# Designing a nanobody against a non-heme iron oxygenase ferredoxin subunit

Target, the ferredoxin subunit from Alphaproteobacteria (possibly one domain of it): MAQIEGAFQRVARADELAEGAQRLIEVAGQRLLLCRSEGQVFAVQNRCTHDHEQLAGGVVRKCTIVCPYHGARFSLKTGAPFGPPAFEPLDTFPVREIDGHIEVGTAPTGR

Starting nanobody, numbered sequentially rather than by an antibody scheme: DVQLVESGGGLVQAGGSLGLSCAASGTISDDYFAGWYRQAPGKQREMVATSFDDDLPIYADSAKGRFTISRDNAKNTVYLQMNSLKPEDTAVYYCNYLVFLSDDYAGNYWGQGTQVTVSS

Predicted complex (target, then binder):
């Protein structure tokens, strides 16, 4: 019997998140950053794994987010860092678009 | 494939200036992040400055107000102008290009490094 994955929470209208835009959201008590890049929506932890500052306000381009404080770079698709100054990945969260809204899973991808 | 060549390093007195350049060889798209990193002996490599398309660059706190990154896409070259240099800026400086080659693959290229030494 398969494990039941976490529930999804509606967090935004799809038309409110433009290409390259980001939005802070709260899902099950967790501060996450919602990003649109190349037409896709991603949800990642808002805390940079290098300096523990917020990722909000960083650059979102080519499915990559860049921390505004020290330039740590992460894949939005996998959370993986692209080397210095970060070496630890971000948690990523499942995202779906349903009925013109964005919904985010309450548990990290791969947990 | 992409090869990066840094130049412009050297010995300079405190308070002086140096300009670094990093030329990328080979065919690359204009879809890349470029940046400068440095590593002092016994330290980990740290970001100095990162340049993105038309977005404002990001600088390390230690570089703000003193260093300026710029790019010339026609020459596939990124520059770092370093002013008001201090002995603690002494390090090997590396350029980095993160080049988006396809939807699922980005090439992460590093130069061999150029030594900057700032004497007191």
């Amino acid at each position: 019997m398969a494990q039941i994955e976490g529930a999804f929470q509606r967090v935004a209208r799809a038309d409110e998140l433009a290409e390259g835009a980001q939005r802070l959201i709260e899902v099950a008590g967790q501060r996450l950053l919602l990003c649109r890049s190349e037409g896709q929506v991603f949800a990642v932890q808002n805390r940079c794994t290098h300096d523990h500052e917020q990722l909000a306000g960083g650059v979102v381009r080519k499915c990559t987010i860049v921390c505004p404080y020290h330039g740590a770079r992460f894949s939005l698709k996998t959370g993986a860092p692209f080397g210095p100054p970060a070496f630890e990945p971000l948690d990523t969260f499942p995202v779906r678009e349903i009925d013109g809204h964005i919904e985010v899973g309450t548990a990290p991808t791969g947990r | 494939d992409v090869q990066l060549v840094e130049s412009g390093g050297g010995l300079v007195q405190a308070g002086g200036s140096l300009g670094l350049s990093c030329a990328a060889s080979g065919t690359i798209s204009d879809d890349y992040f470029a940046g400068w990193y440095r590593q002092a002996p016994g330290k980990q490599r740290e970001m100095v400055a990162t340049s993105f398309d038309d977005d404002l660059p990001i600088y390390a706190d230690s570089a703000k107000g003193r260093f300026t990154i710029s790019r010339d896409n026609a020459k596939n070259t990124v520059y770092l102008q370093m002013n008001s240099l201090k002995p603690e800026d002494t390090a090997v400086y590396y350029c980095n290009y993160l080049v988006f080659l396809s939807d699922d693959y980005a090439g992460n290229y590093w130069g061999q490094g150029t030594q900057v030494t700032v004497s007191s």

All structures and binding outcomes here are computed predictions, not laboratory measurements.

## 1. Ile58 to Leu, Val99 to Leu

What happens when the nanobody's Ile58 in CDR2 and Val99 in CDR3 both become Leu?

Result: The pair is predicted to boost binding, and this candidate becomes the parent sequence, the best design so far. Ile58 only grazes the target's Val66 and Pro68, whereas Leu58 rests against both and adds Val59. Position 99 makes no lasting contact either way. A closer hydrophobic fit at 58 is a plausible cause, though neither mutation is tested alone.

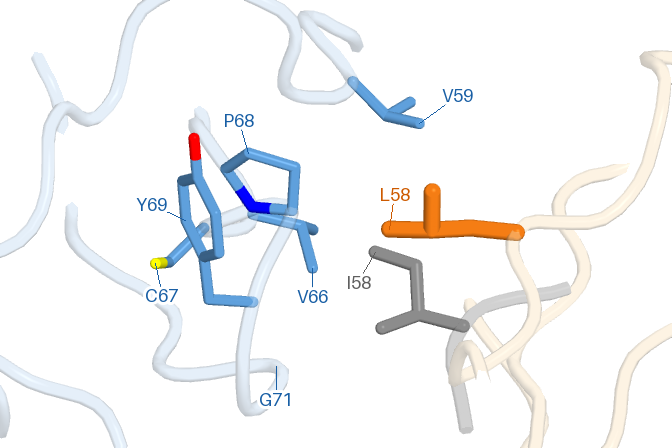
Ile58 to Leu near the target's Val59, Val66 and Pro68, with the old side chain gray, the new one orange and target residues blue. The close-ups each come from a single predicted structure, whose polar contacts are dashed; the text counts only contacts that most of the models share.

## 2. Phe52 to Met

How does changing the nanobody's Phe52 to Met, in CDR2, affect binding?

Result: Predicted binding is essentially unchanged, so the parent sequence stays. Phe52 lies against the target's Arg61 and Lys62, while Met52 meets Val59 and Val66 instead. A flexible hydrophobic chain apparently can stand in for the ring.

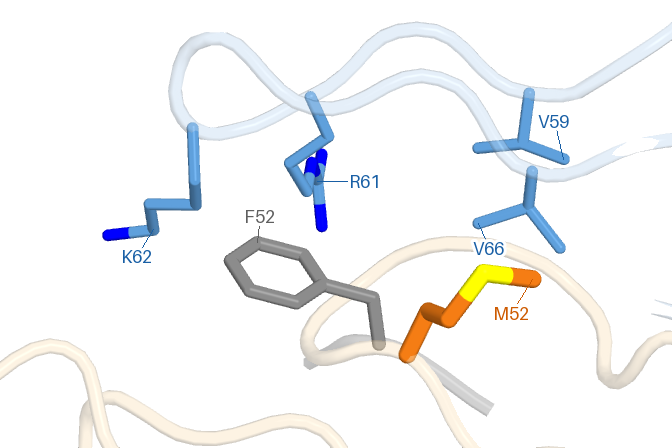
Phe52 to Met beside the target's Val59, Arg61, Lys62 and Val66.

## 3. Leu58 to Phe, Asn108 to Trp

What follows from changing Leu58 to Phe and, in CDR3, Asn108 to Trp?

Result: The mutations are predicted to diminish binding sharply and are dropped. In the parent sequence, Leu58 covers the target's Val59, Val66 and Pro68, and Asn108 hydrogen-bonds to its Arg73 and Phe82 backbone. The candidate has no reliable placement on the target. Either large ring could crowd its site.

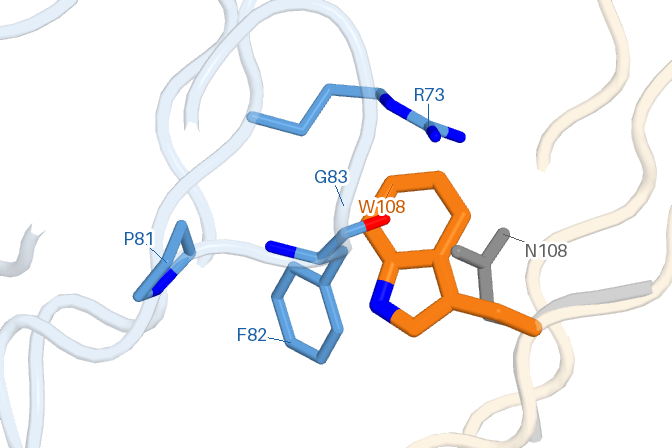
Asn108 to Trp near the target's Arg73 and Phe82, with the candidate overlaid on the parent sequence's pose.

## 4. Leu98 to Val, Asn108 to Asp

How does CDR3 respond to Leu98 to Val together with Asn108 to Asp?

Result: This combination is predicted to diminish binding and is not kept. Val98 retains Leu98's contact with the target's Phe82 and adds Arg73. Asp108 trades the hydrogen bonds and Phe82 contact of Asn108 for a salt bridge to Arg73. This candidate alone cannot show which mutation is costly.

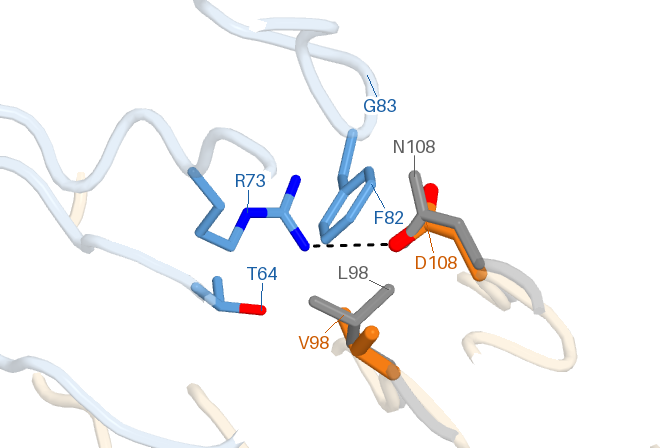
Leu98 to Val and Asn108 to Asp by the target's Arg73 and Phe82.

## 5. Phe100 to Ala

What is the effect of changing Phe100 to Ala in CDR3?

Result: The mutation is predicted to diminish binding, so Phe100 stays. Its ring touches the target's Lys62 and Thr64, but Ala reaches only Lys62. The nanobody's Asp104 salt bridge and Asn108 hydrogen bond to Arg73 also disappear, suggesting that the ring helps position the loop.

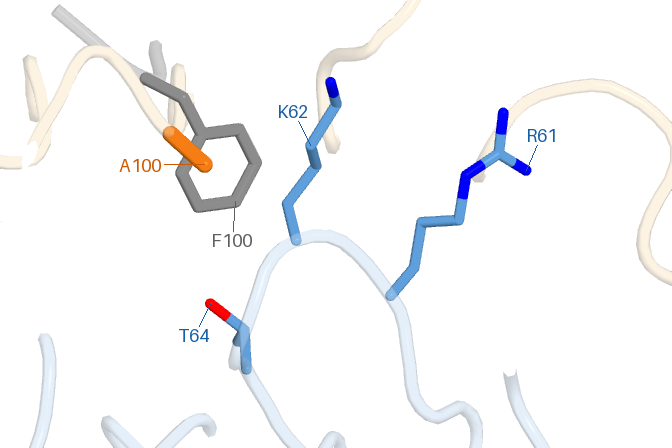
Phe100 to Ala near the target's Arg61, Lys62 and Thr64.

## 6. Asp31 to Gln, Leu98 to Val

What if Asp31 to Gln, in CDR1, accompanies Leu98 to Val?

Result: Together they are predicted to diminish binding severely, and both are discarded. Asp31 forms a salt bridge with the target's Lys62, and Leu98 leans on its Phe82. The candidate cannot be positioned with confidence. Lost charge pairing and a shorter hydrophobic chain may both contribute.

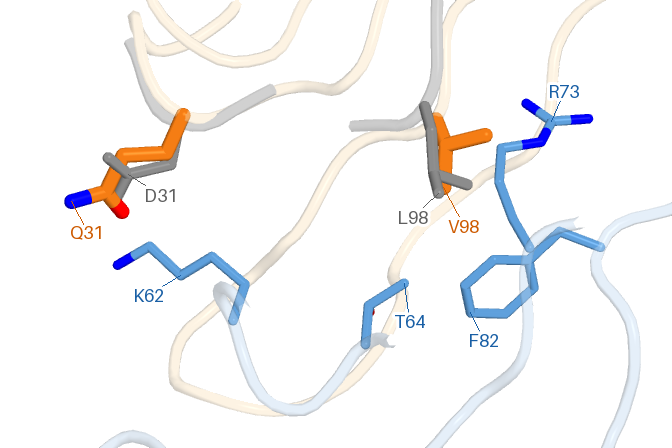
Asp31 to Gln and Leu98 to Val with the target's Lys62, Thr64, Arg73 and Phe82.

## 7. Phe33 to Gly

How does the nanobody fare with Phe33 to Gly in CDR1?

Result: This single mutation is predicted to diminish binding greatly and is rejected. Phe33 spans the target's Val59, Arg61, Thr64 and Val66; with Gly, no dependable binding pose emerges. The ring probably anchors this side of the interface, though glycine may also loosen the nanobody's backbone.

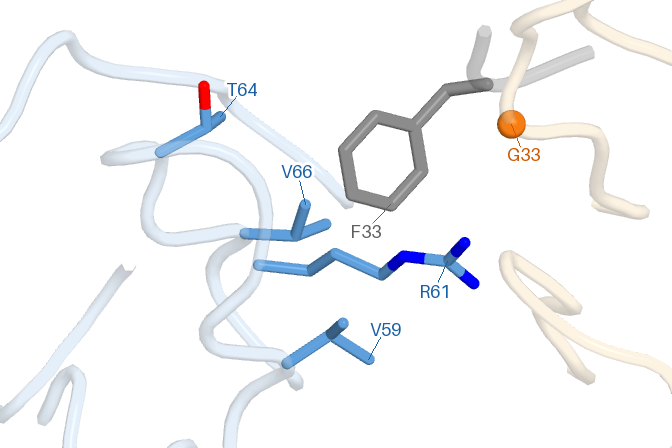
Phe33 to Gly facing the target's Val59, Arg61, Thr64 and Val66.

## 8. Asp55 to Gln, Asp103 to Glu

What comes of Asp55 to Gln in CDR2 plus Asp103 to Glu in CDR3?

Result: The candidate is predicted to boost binding and becomes the parent sequence. Asp55 has no consistent partner, while Gln55 brushes the target's Val59, Val60 and Arg61. Glu103 preserves a backbone hydrogen bond to the target's Lys77 without Asp103's closeness to the target's negatively charged Glu38. Reduced repulsion may help, but the two mutations cannot be separated.

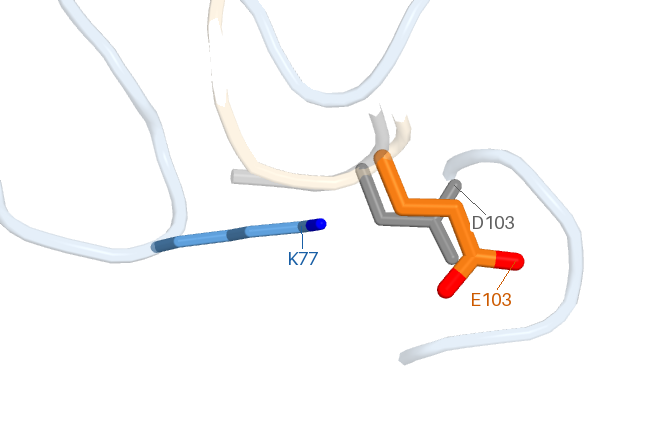
Asp103 to Glu beside the target's Lys77.

## 9. Asn108 to Asp

What does Asn108 to Asp do on its own?

Result: Alone, it is predicted to boost binding, and it joins the parent sequence. Asn108's hydrogen bonds to the target's Arg73 and Phe82 backbone give way to a salt bridge with Arg73 and contact with Phe82. A carboxylate plausibly suits the positive arginine better than a neutral amide does. This points to Val98 as the liability in candidate 4, although the parent sequence has since changed.

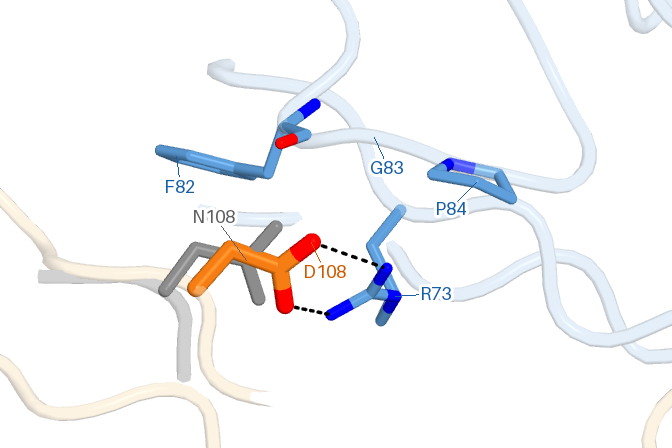
Asn108 to Asp near the target's Arg73, Phe82 and Pro84.

## 10. Leu58 to Ile, Asp108 to Leu

Where do Leu58 to Ile and Asp108 to Leu take the design?

Result: They are predicted to diminish binding steeply, and neither is retained. Leu58 contacts the target's Val59, Val66 and Pro68, and Asp108 pairs with its Arg73. The candidate yields no trustworthy complex. Since the starting design binds in the model with Ile58, leaving Arg73 facing a nonpolar leucine is the likelier problem.

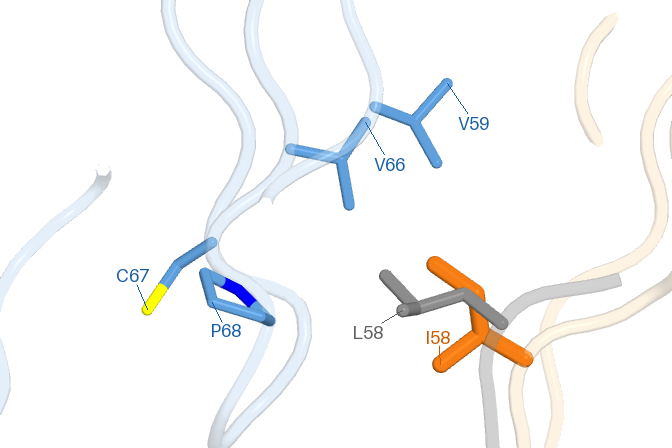
Leu58 to Ile by the target's Val59, Val66 and Pro68.

## 11. Phe52 to Leu

How does Phe52 to Leu compare with the parent sequence?

Result: Leucine here is predicted to diminish binding, so Phe52 remains. The ring now touches the target's Val59 and Val66, but Leu52 touches only Val59, and the nanobody's Leu58 loses the target's Pro68. Because Met is tolerated in candidate 2, reach and shape seem to matter more than aromaticity.

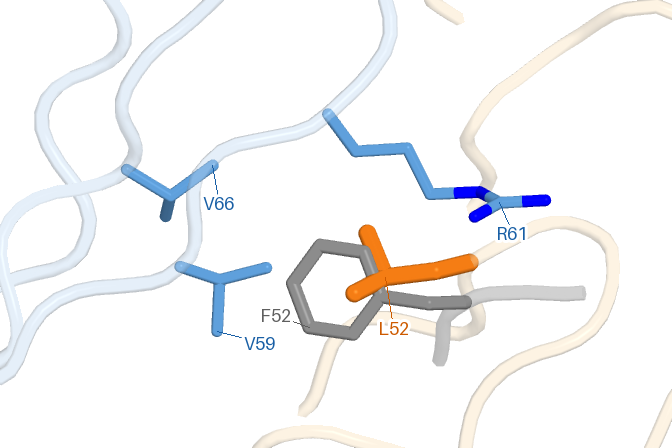
Phe52 to Leu near the target's Val59, Arg61 and Val66.

## 12. Pro57 to Ser

What happens with Pro57 to Ser in CDR2?

Result: The mutation is predicted to boost binding and is carried forward. Neither residue stays in touch with the target, so direct contacts do not explain the gain. Removing proline's backbone constraint may let the loop adjust: the nanobody's Asp53 gains a salt bridge to the target's Arg61, although Leu58 loses contact with Val66.

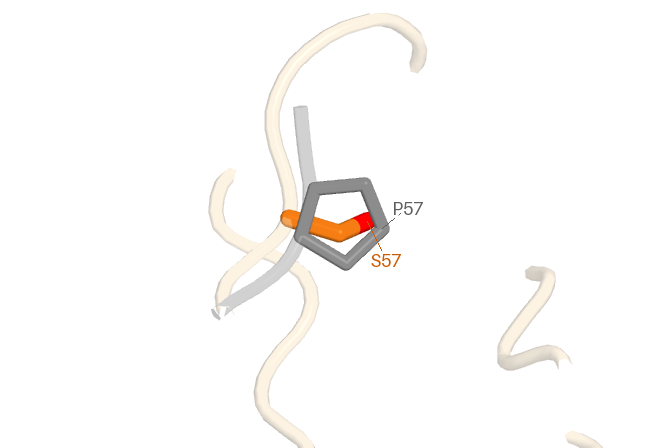
Pro57 to Ser, with no target residue close enough to draw.

## 13. Asp104 to Ser

What does Asp104 to Ser, in CDR3, change?

Result: Predicted binding holds about level, and the parent sequence keeps Asp104. Its salt bridge to the target's Lys77 vanishes with Ser, which finds no regular partner. That pair evidently contributes little, perhaps because water competes for both charges.

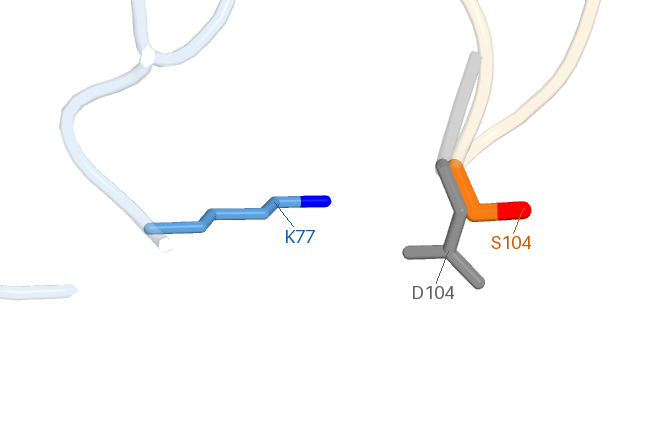
Asp104 to Ser beside the target's Lys77.

## 14. Phe33 to Asn, Leu98 to Met

How do Phe33 to Asn and Leu98 to Met perform together?

Result: The two are predicted to diminish binding substantially and are set aside. Phe33's broad contact with the target's Arg61, Lys62, Thr64 and Val66 shrinks to a hydrogen bond between Asn33 and Arg61. Met98 keeps the Phe82 contact and adds Arg73. Candidate 7 makes the missing ring the main suspect, without clearing Met98.

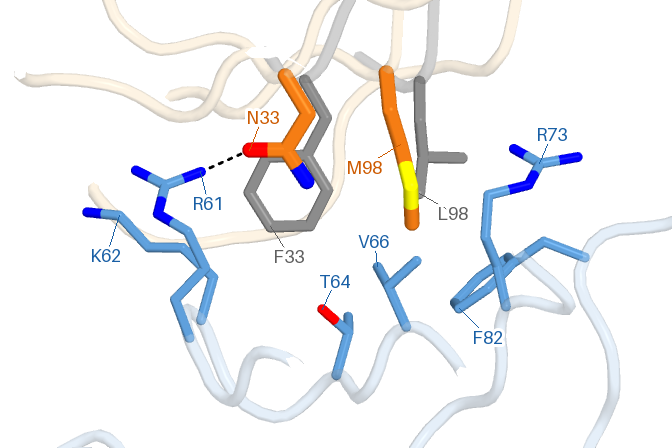
Phe33 to Asn and Leu98 to Met with the target's Arg61, Thr64, Val66, Arg73 and Phe82.

## 15. Leu98 to Trp, Ala106 to Met

What is the effect of Leu98 to Trp with Ala106 to Met, both in CDR3?

Result: This candidate is predicted to diminish binding heavily, leaving the parent sequence in place. Both positions still touch the target's Phe82, and Trp98 adds Arg73. However, the nanobody's Phe33 loses the target's Val66, and its Trp110 loses Pro84. The added bulk may push the surfaces apart.

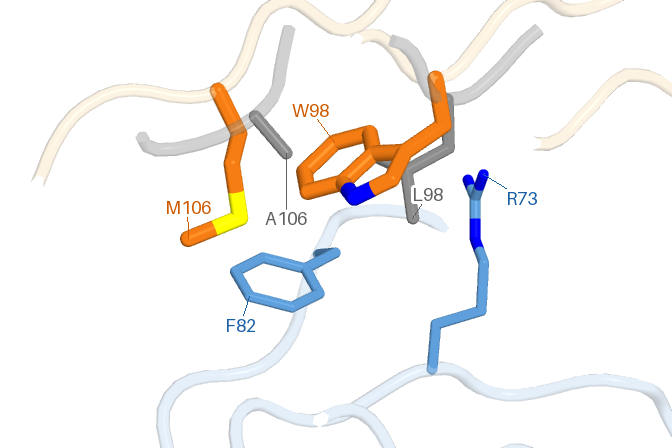
Leu98 to Trp and Ala106 to Met near the target's Arg73 and Phe82.

## 16. Asn96 to Gly

What follows from Asn96 to Gly at the base of CDR3?

Result: Glycine is predicted to diminish binding drastically, so Asn96 stays. Its hydrogen bond to the target's Arg73 is lost, the nanobody shifts, and Phe33 leaves the target's Arg61, Lys62 and Thr64. This small polar contact appears to help set the whole binding orientation.

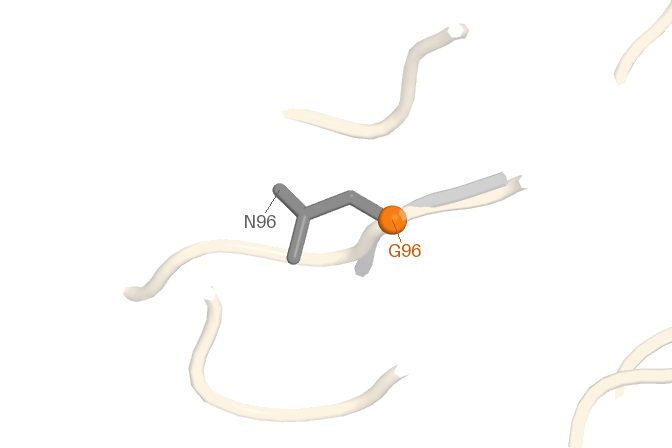
Asn96 to Gly, with the old nanobody overlaid on the new pose and no target residue near enough to draw.

## What this target wants

Candidate 12 is the best overall, with a confidently modelled interface and far better predicted binding than the start. It carries Asp55 to Gln, Pro57 to Ser, Ile58 to Leu, Val99 to Leu, Asp103 to Glu and Asn108 to Asp.

Final nanobody: DVQLVESGGGLVQAGGSLGLSCAASGTISDDYFAGWYRQAPGKQREMVATSFDDQLSLYADSAKGRFTISRDNAKNTVYLQMNSLKPEDTAVYYCNYLLFLSEDYAGDYWGQGTQVTVSS

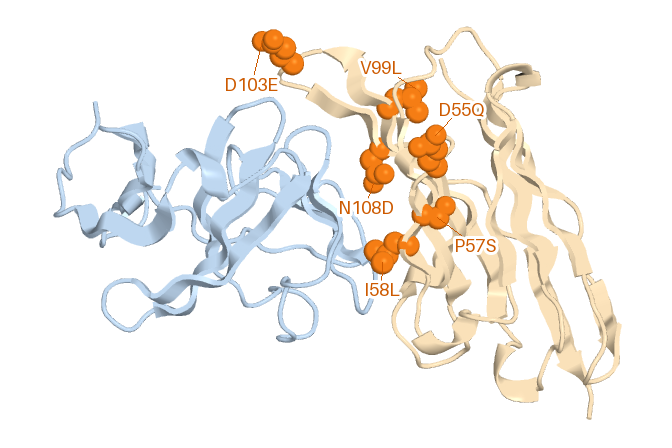
The final complex, with the target pale blue, the nanobody pale orange and mutated side chains as orange spheres.

The predictions favor hydrophobic cover over the target's Val59, Thr64 and Val66 and the adjoining Arg61 and Lys62. The nanobody supplies it with rings at 33 and 100, Phe or Met at 52, and probably Leu at 58. Asp31 and Asp53 meet the two positive charges there, while Ser is preferred over Pro at 57.

The target's Arg73 favors polar partners, namely the nanobody's Asn96 and Asp108, supported by framework Tyr37. Beside it, the target's Phe82 seems best served by Leu98 and Ala106, although those positions are only mutated in pairs. The salt bridge to the target's Lys77 appears dispensable.

The predictions argue against stripping the side chains from 33, 96 or 100 and against Leu at 52. Less certainly, they disfavor neutralizing Asp31, adding bulk around the target's Phe82, and putting a hydrophobic residue at 108.